Engineer: The target is a HIRAN domain-containing protein from Bacillales, with the sequence MGSSGYGAFGNYKQEGNEDLCFNEIKDVALEDVSRQEYLQNKGRLPVLMEEVCVMDSLHNKRIAVKSVHENLLIGYLPTTYSYLLSCMKKGIRYFGQVNYSTESPIPIVKVTLNAED

The starting minibinder is NLSYEEKRRLRLEALEETYEEAKKSKNKRKKRFLRKIYKYAKKNADNKKMQEQIERMVEYMRRILAQ

Modelled complex:
Amino acid sequence: MGSSGYGAFGNYKQEGNEDLCFNEIKDVALEDVSRQEYLQNKGRLPVLMEEVCVMDSLHNKRIAVKSVHENLLIGYLPTTYSYLLSCMKKGIRYFGQVNYSTESPIPIVKVTLNAED
Amino acid sequence: NLSYEEKRRLRLEALEETYEEAKKSKNKRKKRFLRKIYKYAKKNADNKKMQEQIERMVEYMRRILAQ
């Protein structure tokens, strides 16, 4: 009967694997923000719209996000974004900005990142 | 004590003044980024819940310009 695989036979591409590197990383809450350089040195969270980027090497074995202008580590990406390691090894870099920053009741910073054109 | 409307007006004036200085920057990347902040703050200029954030954004723009 109907085939999920279809008679569109043999035309499957292995879609999505390389395209993941260029998906927008939207509204992602950074982890361990309270312990990192930015909050510790500045005594405040990054400002809304502050430019950020993914660091080009791991910090504490994690993918880290820093402020571009302050050059201070803000926090880590969740481990669900570990796939970015292979993307970055290909030379792809990630930039974006802070789109949520609140200190109460606990520090929360969210960023939106895109692959650099 | 200034009213909400007076504070809002002064804040928007500070935003505009700061952006006029940003346009004079010779650093193209800095100028482009400051324009993004300006547009975002301007879009939210009438949102009462955003006023503290806009004030912080203007301060941030000024720090970038002072670098």

Analyst: All structures and binding outcomes here are computed predictions, and none has been measured.

Engineer: What does F33D/I37L/Y60F do to the binder?

Analyst: It comes out behind in the prediction. Originally, binder F33 rests against target E50 and E51, I37 grazes target M49, and Y60 lies against target E50 and hydrogen-bonds to target H69. The mutant cannot be placed reliably. An aspartate beside glutamates and the loss of the tyrosine hydroxyl are both plausible costs. The starting design remains the parent sequence.

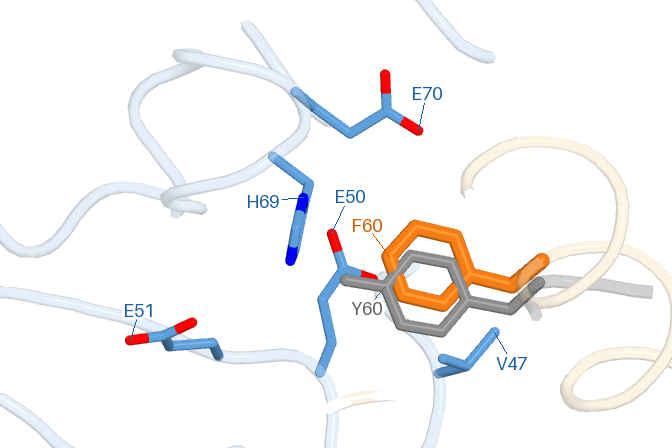
Y60F near target E50, E51 and H69, with the old side chain gray, the new one orange and target residues blue. Dashes in these pictures mark polar contacts in a single prediction; the discussion ignores those that don't recur across predictions.

Engineer: And K36Y, in the binder's second helix?

Analyst: The predicted effect is negative, so it is dropped. The lysine only brushes target M49 and Q97, yet with tyrosine the binder's position becomes uncertain. A rigid ring may suit this edge less than a flexible, charged chain.

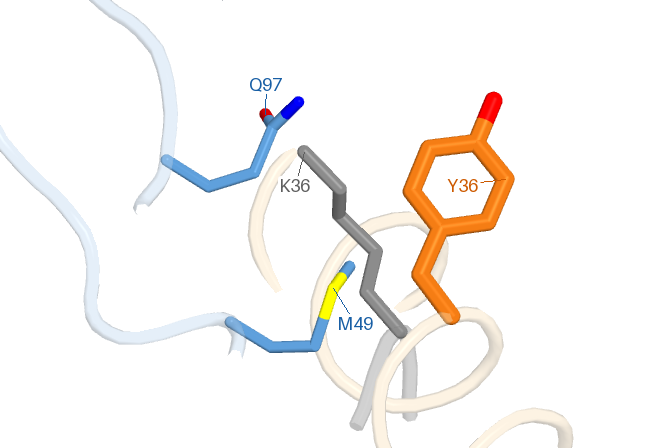
K36Y with target M49 and Q97.

Engineer: What if it comes as part of R29Y/K36Y/R63Q?

Analyst: Predicted binding is reduced, and the parent sequence stays. Binder R29 had a salt bridge to target E51, which tyrosine cannot make, while R63 sat near the like-charged target R44. No dependable binding mode emerges, and since K36Y is unfavorable alone, the other mutations are hard to judge.

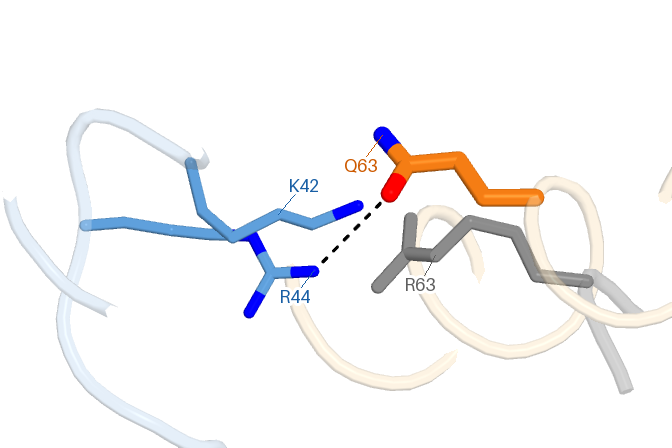
R63Q with target K42 and R44.

Engineer: How does F33L/K39E fare?

Analyst: It comes out far ahead in the prediction and becomes the parent sequence. Binder position 33 trades contact with target E50 for Q97 while keeping E51. Position 39 has no lasting target contact before or after. The smaller leucine may fit better than the ring, though the charge reversal could also contribute.

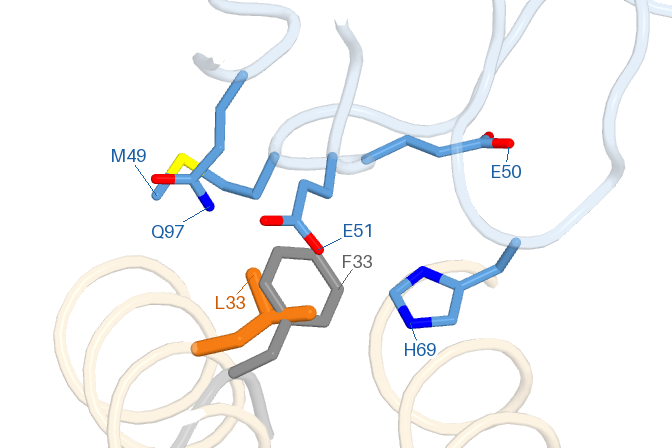
F33L with target E50, E51 and Q97.

Engineer: What about R63E, in the third helix?

Analyst: The modelled interaction gets stronger, and the mutation is carried forward. The arginine paired with target E70 but lay close to target R44. Glutamate removes that repulsion while introducing one with E70, so I infer that escaping R44 matters more. Meanwhile, binder Q67 gains a hydrogen bond to target H69 as binder Y60 loses its own.

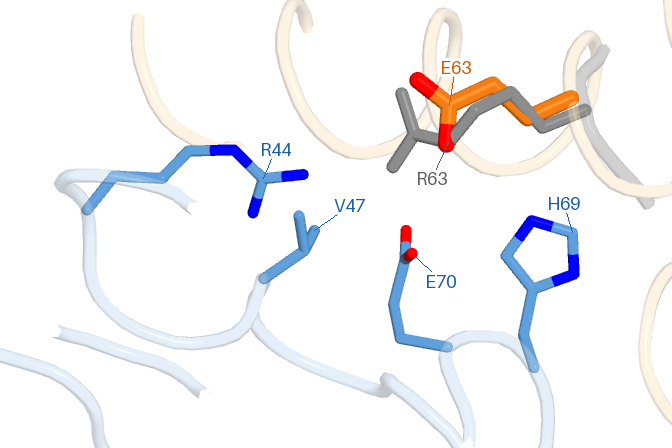
R63E with target R44 and E70.

Engineer: And K36W/M57L?

Analyst: That is computed to be strongly unfavorable and is discarded. Binder M57 nestled against target L48 and M49, with K36 just reaching M49 and Q97, and the mutant has no trustworthy placement. Another ring at 36 may be the trouble, or branched leucine may fit less well than pliable methionine.

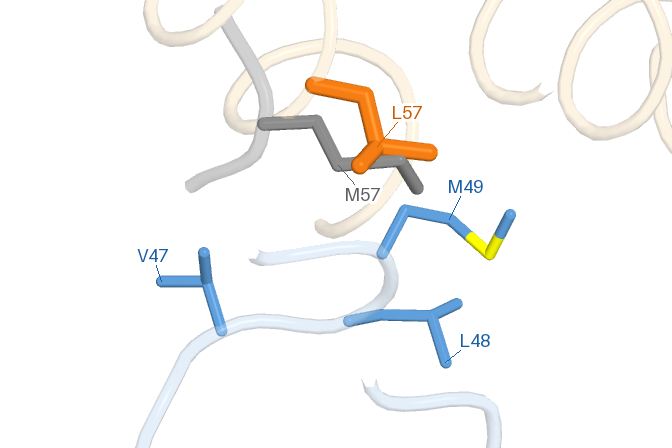
M57L with target V47, L48 and M49.

Engineer: What happens with R32K?

Analyst: Predicted binding is essentially unchanged, so the parent sequence stands. The positive charge is preserved on the second helix, and neither side chain consistently reaches the target.

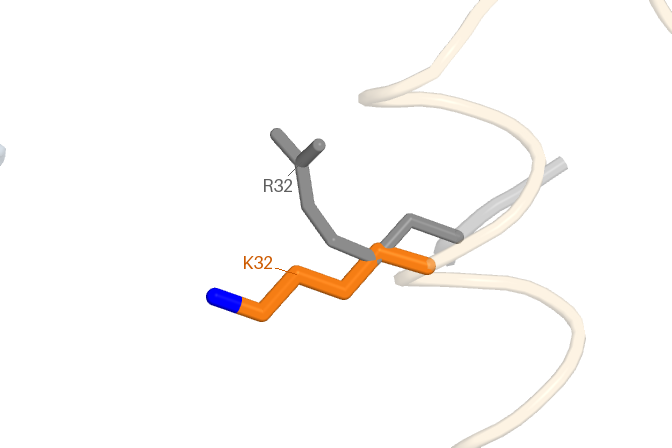
R32K, with no target residue close enough to draw.

Engineer: How about L33I/K36E?

Analyst: The modelled interaction gets much weaker, and neither is kept. Binder position 33 still meets target E51 but loses Q97, and position 36 also loses Q97, retaining a glancing contact with target M49. Isoleucine's branching near the backbone, or an added acid near target E51, could be responsible.

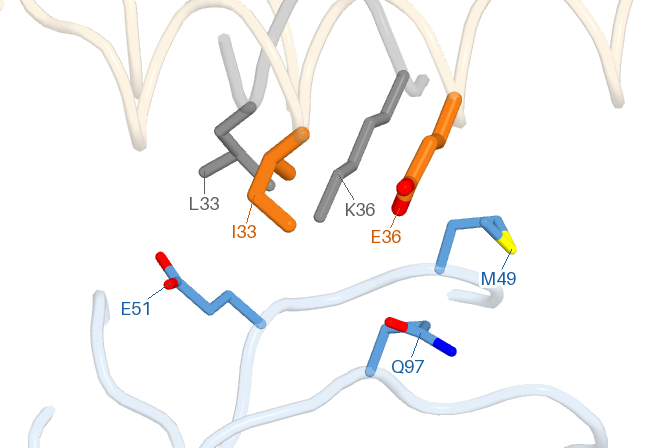
L33I/K36E with target M49, E51 and Q97.

Engineer: What does Y40L do?

Analyst: It falls far behind in the prediction, so tyrosine stays. Both side chains sit against target L48 and M49, but their neighbors shift. Binder M57 moves from target M49 to V47, K36 presses closer to M49, and R56 meets target R44. The broad ring probably covers this hydrophobic patch in a way leucine cannot.

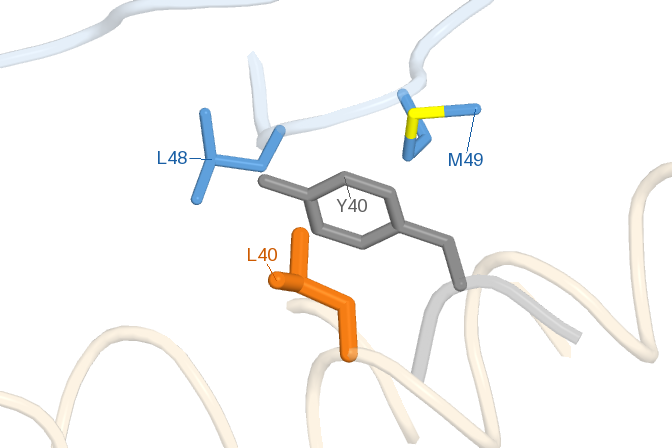
Y40L with target L48 and M49.

Engineer: And L33H/I64T?

Analyst: The prediction is about level, and the parent sequence is retained. The binder's histidine keeps contact with target E51, gives up Q97, and hydrogen-bonds to the backbone of target M49 and E51. Binder position 64 skims target H69 either way. The new polar bonds may merely offset lost nonpolar contact.

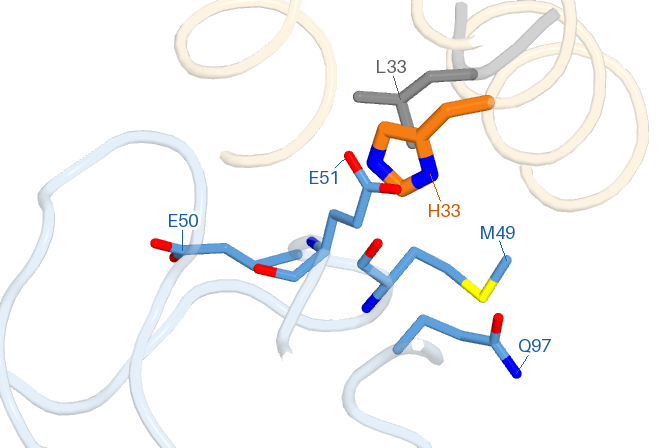
L33H with target M49, E51 and Q97.

Engineer: What comes of L33F/R56M?

Analyst: Predicted binding is greatly reduced, so the pair is set aside. The binder's phenylalanine adds target E50 to E51 and Q97, and methionine at 56 lies against target V47 as arginine did. The contacts do not explain the drop, though either the bulky ring or the lost charge might.

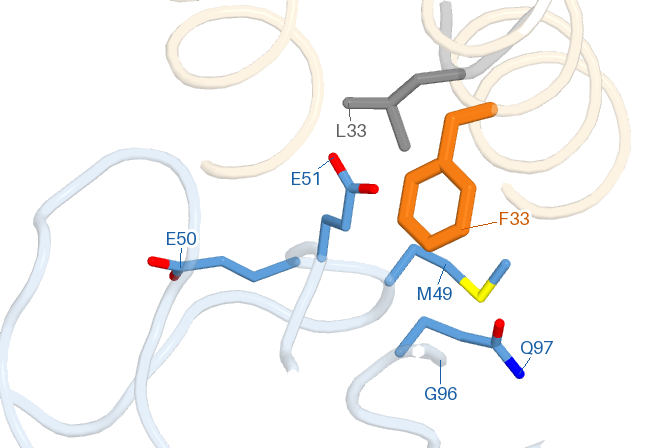
L33F with target E50, E51 and Q97.

Engineer: What about M50N/Q53Y in the third helix?

Analyst: The predicted effect is strongly negative, and the parent sequence holds. Binder Q53 rested on target L48, with binder M50 at its fringe, and the mutant's docking is uncertain. Tyrosine could crowd that spot, and asparagine tends to destabilize helices.

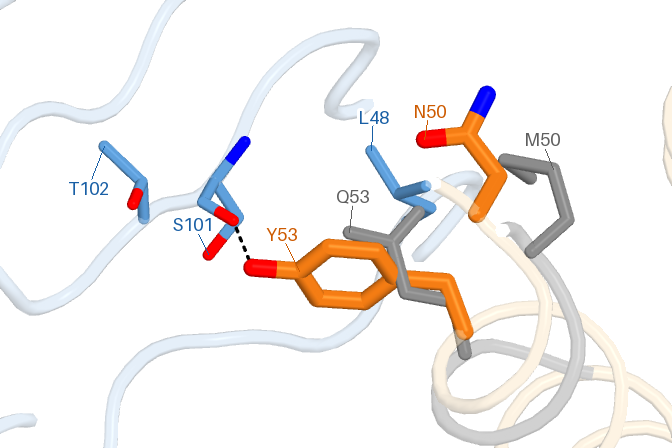
M50N/Q53Y with target L48, S101 and T102.

Engineer: And M50V/I64S?

Analyst: It lands well behind in the prediction and is not adopted. The binder's light contacts persist, from 50 to target L48 and from 64 to target H69. Binder Q53 and R56 gain hydrogen bonds to the backbone of target L48 and L45, respectively, but R56 also approaches the positive target R44. That repulsion, or poorer helix formation by valine and serine, may outweigh the gains.

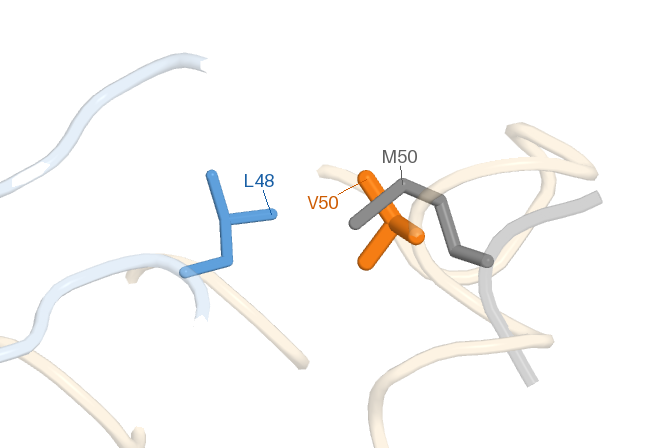
M50V with target L48.

Engineer: How does E21K/R32K/L33A do?

Analyst: Predicted binding is improved, making this the parent sequence. Binder positions 21, in the first helix, and 32 make no regular target contact. Position 33 leaves target E51 and Q97 for H69. Binder R56 swaps target V47 for a salt bridge with E103, M57 shifts from target M49 to V47, and Y60 meets target E70 while losing a hydrogen bond to the target E51 backbone. Alanine may let the helices settle differently, but its effect is not isolated.

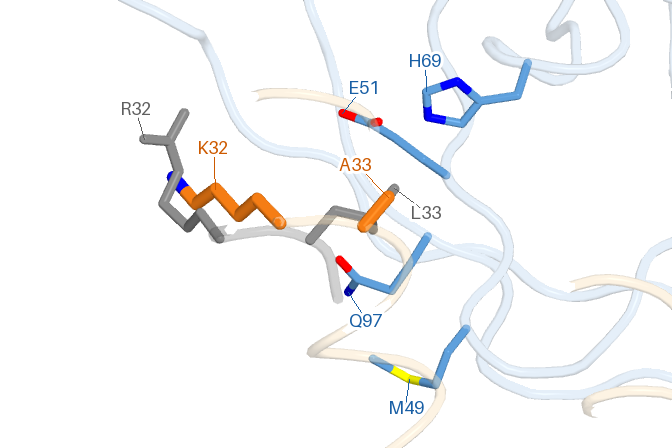
R32K/L33A with target E51, H69 and Q97.

Engineer: What about R29K/I64H?

Analyst: The modelled interaction weakens sharply, so both are rejected. Binder R29 formed salt bridges with target E51 and E116 and leaned on target F95, whereas lysine only grazes target H69. Binder H64 hydrogen-bonds to target E70 and K36 pairs with E51, but R56 exchanges its salt bridge with target E103 for backbone hydrogen bonds. Arginine's broad, flat tip may be hard to replace at 29.

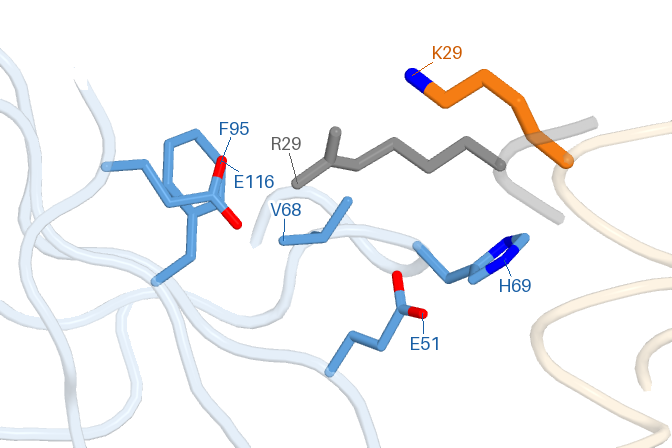
R29K with target E51, H69, F95 and E116.

Engineer: And M50L/E63A?

Analyst: There is no clear change in predicted binding, and the parent sequence stays. Leucine brushes target L48 as methionine did. Binder E63, which now bridges to target K42 and R44 while sitting near target E70, gives way to an alanine with no steady contact. Losing attraction and repulsion together may roughly cancel.

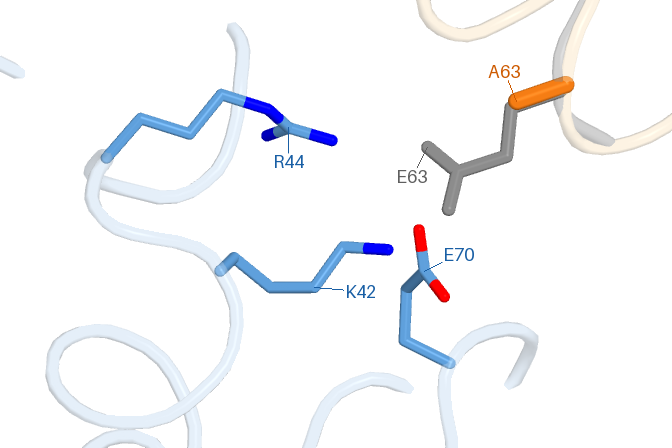
E63A with target K42, R44 and E70.

Engineer: What does K30R/K36R do in the second helix?

Analyst: It is computed to be highly unfavorable and is left out. Binder R30 sits more firmly on target H69, and R36 lightly reaches target E51 and Q97 as well as M49. However, binder M57 loses target V47, and Q67 loses its hydrogen bond to the target H69 backbone. The larger side chains may nudge the third helix out of place.

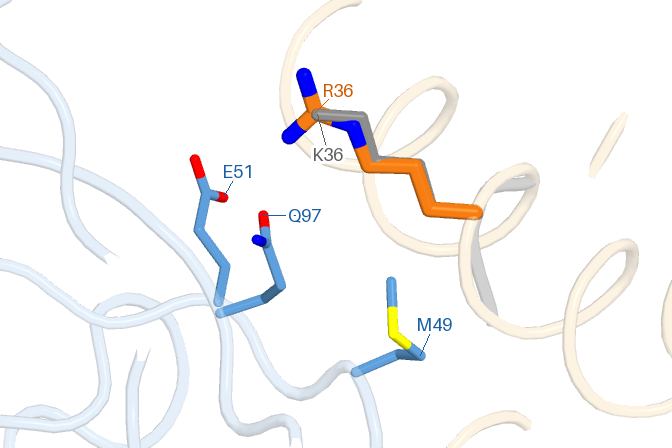
K36R with target M49, E51 and Q97.

Engineer: How about K30R/Y40F/E63N?

Analyst: It comes out behind in the prediction, leaving the parent sequence in place. Binder R30 only skims target H69, and F40 retains target L48 and M49. Binder N63 replaces the salt bridges to target K42 and R44 with a hydrogen bond to E70. The same M57 and Q67 contacts vanish as in the previous step, which casts suspicion on the shared K30R without isolating it.

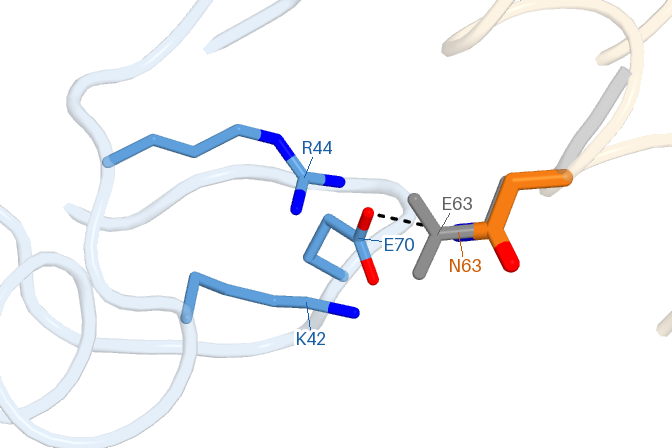
E63N with target K42, R44 and E70.

Engineer: And K30Q/M50Y/E63R?

Analyst: Predicted binding is much reduced, and none is carried forward. Binder Q30 still grazes target H69, and Y50 gains firmer contact with target L48. Binder R63 pairs with target E70 but faces the positive K42. Binder E52 picks up target R44, while R56 loses target E103 and both A33 and Q67 lose their hold on target H69. The result fits a penalty for positive charge at 63, though the other mutations may share the blame.

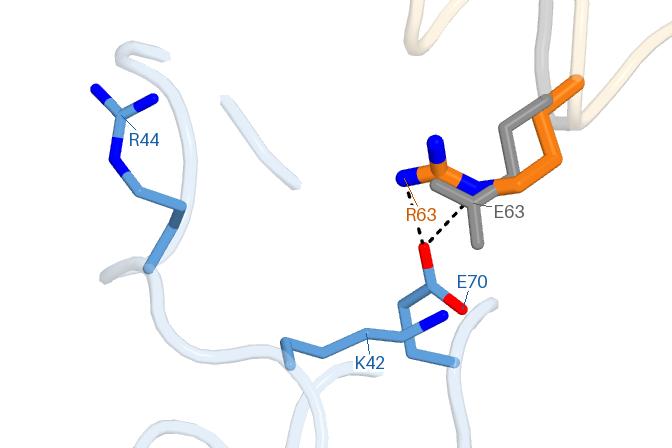
E63R with target K42, R44 and E70.

Engineer: Which design is best overall?

Analyst: The one carrying E21K/R32K/F33A/K39E/R63E relative to the start. It is far ahead in the prediction, with a confidently modelled interface, and its sequence is NLSYEEKRRLRLEALEETYEKAKKSKNKRKKKALRKIYEYAKKNADNKKMQEQIERMVEYMREILAQ

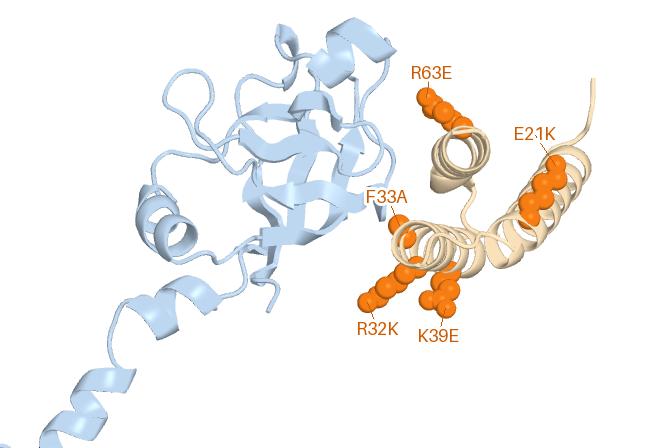
The final complex, with the target pale blue, the binder pale orange and side chains that differ from the start as orange spheres.

Engineer: So what does this target want from a binder?

Analyst: The predictions favor nonpolar cover for target V47, L48 and M49, supplied by binder I37, Y40, M57 and Y60, with the clearest evidence for a ring at 40. Binder Q53 adds contact with L48 and a hydrogen bond to the target S101 backbone, while Q67 bonds to the target H69 backbone.

Around that core, they favor arginine at binder 29 for target E51, E116 and F95, and at 56 for target E103. Binder 63 does well with glutamate facing target K42 and R44, though alanine appears tolerable. At binder 33, the favored designs carry alanine or leucine, with histidine about level with leucine.

They argue against arginine at 63, leucine at 40 and tyrosine at 36, where every design that replaces the lysine falls behind. More tentatively, since those mutations come in groups, they discourage phenylalanine at 33 and replacing K30, Q53 or the arginines at 29 and 56.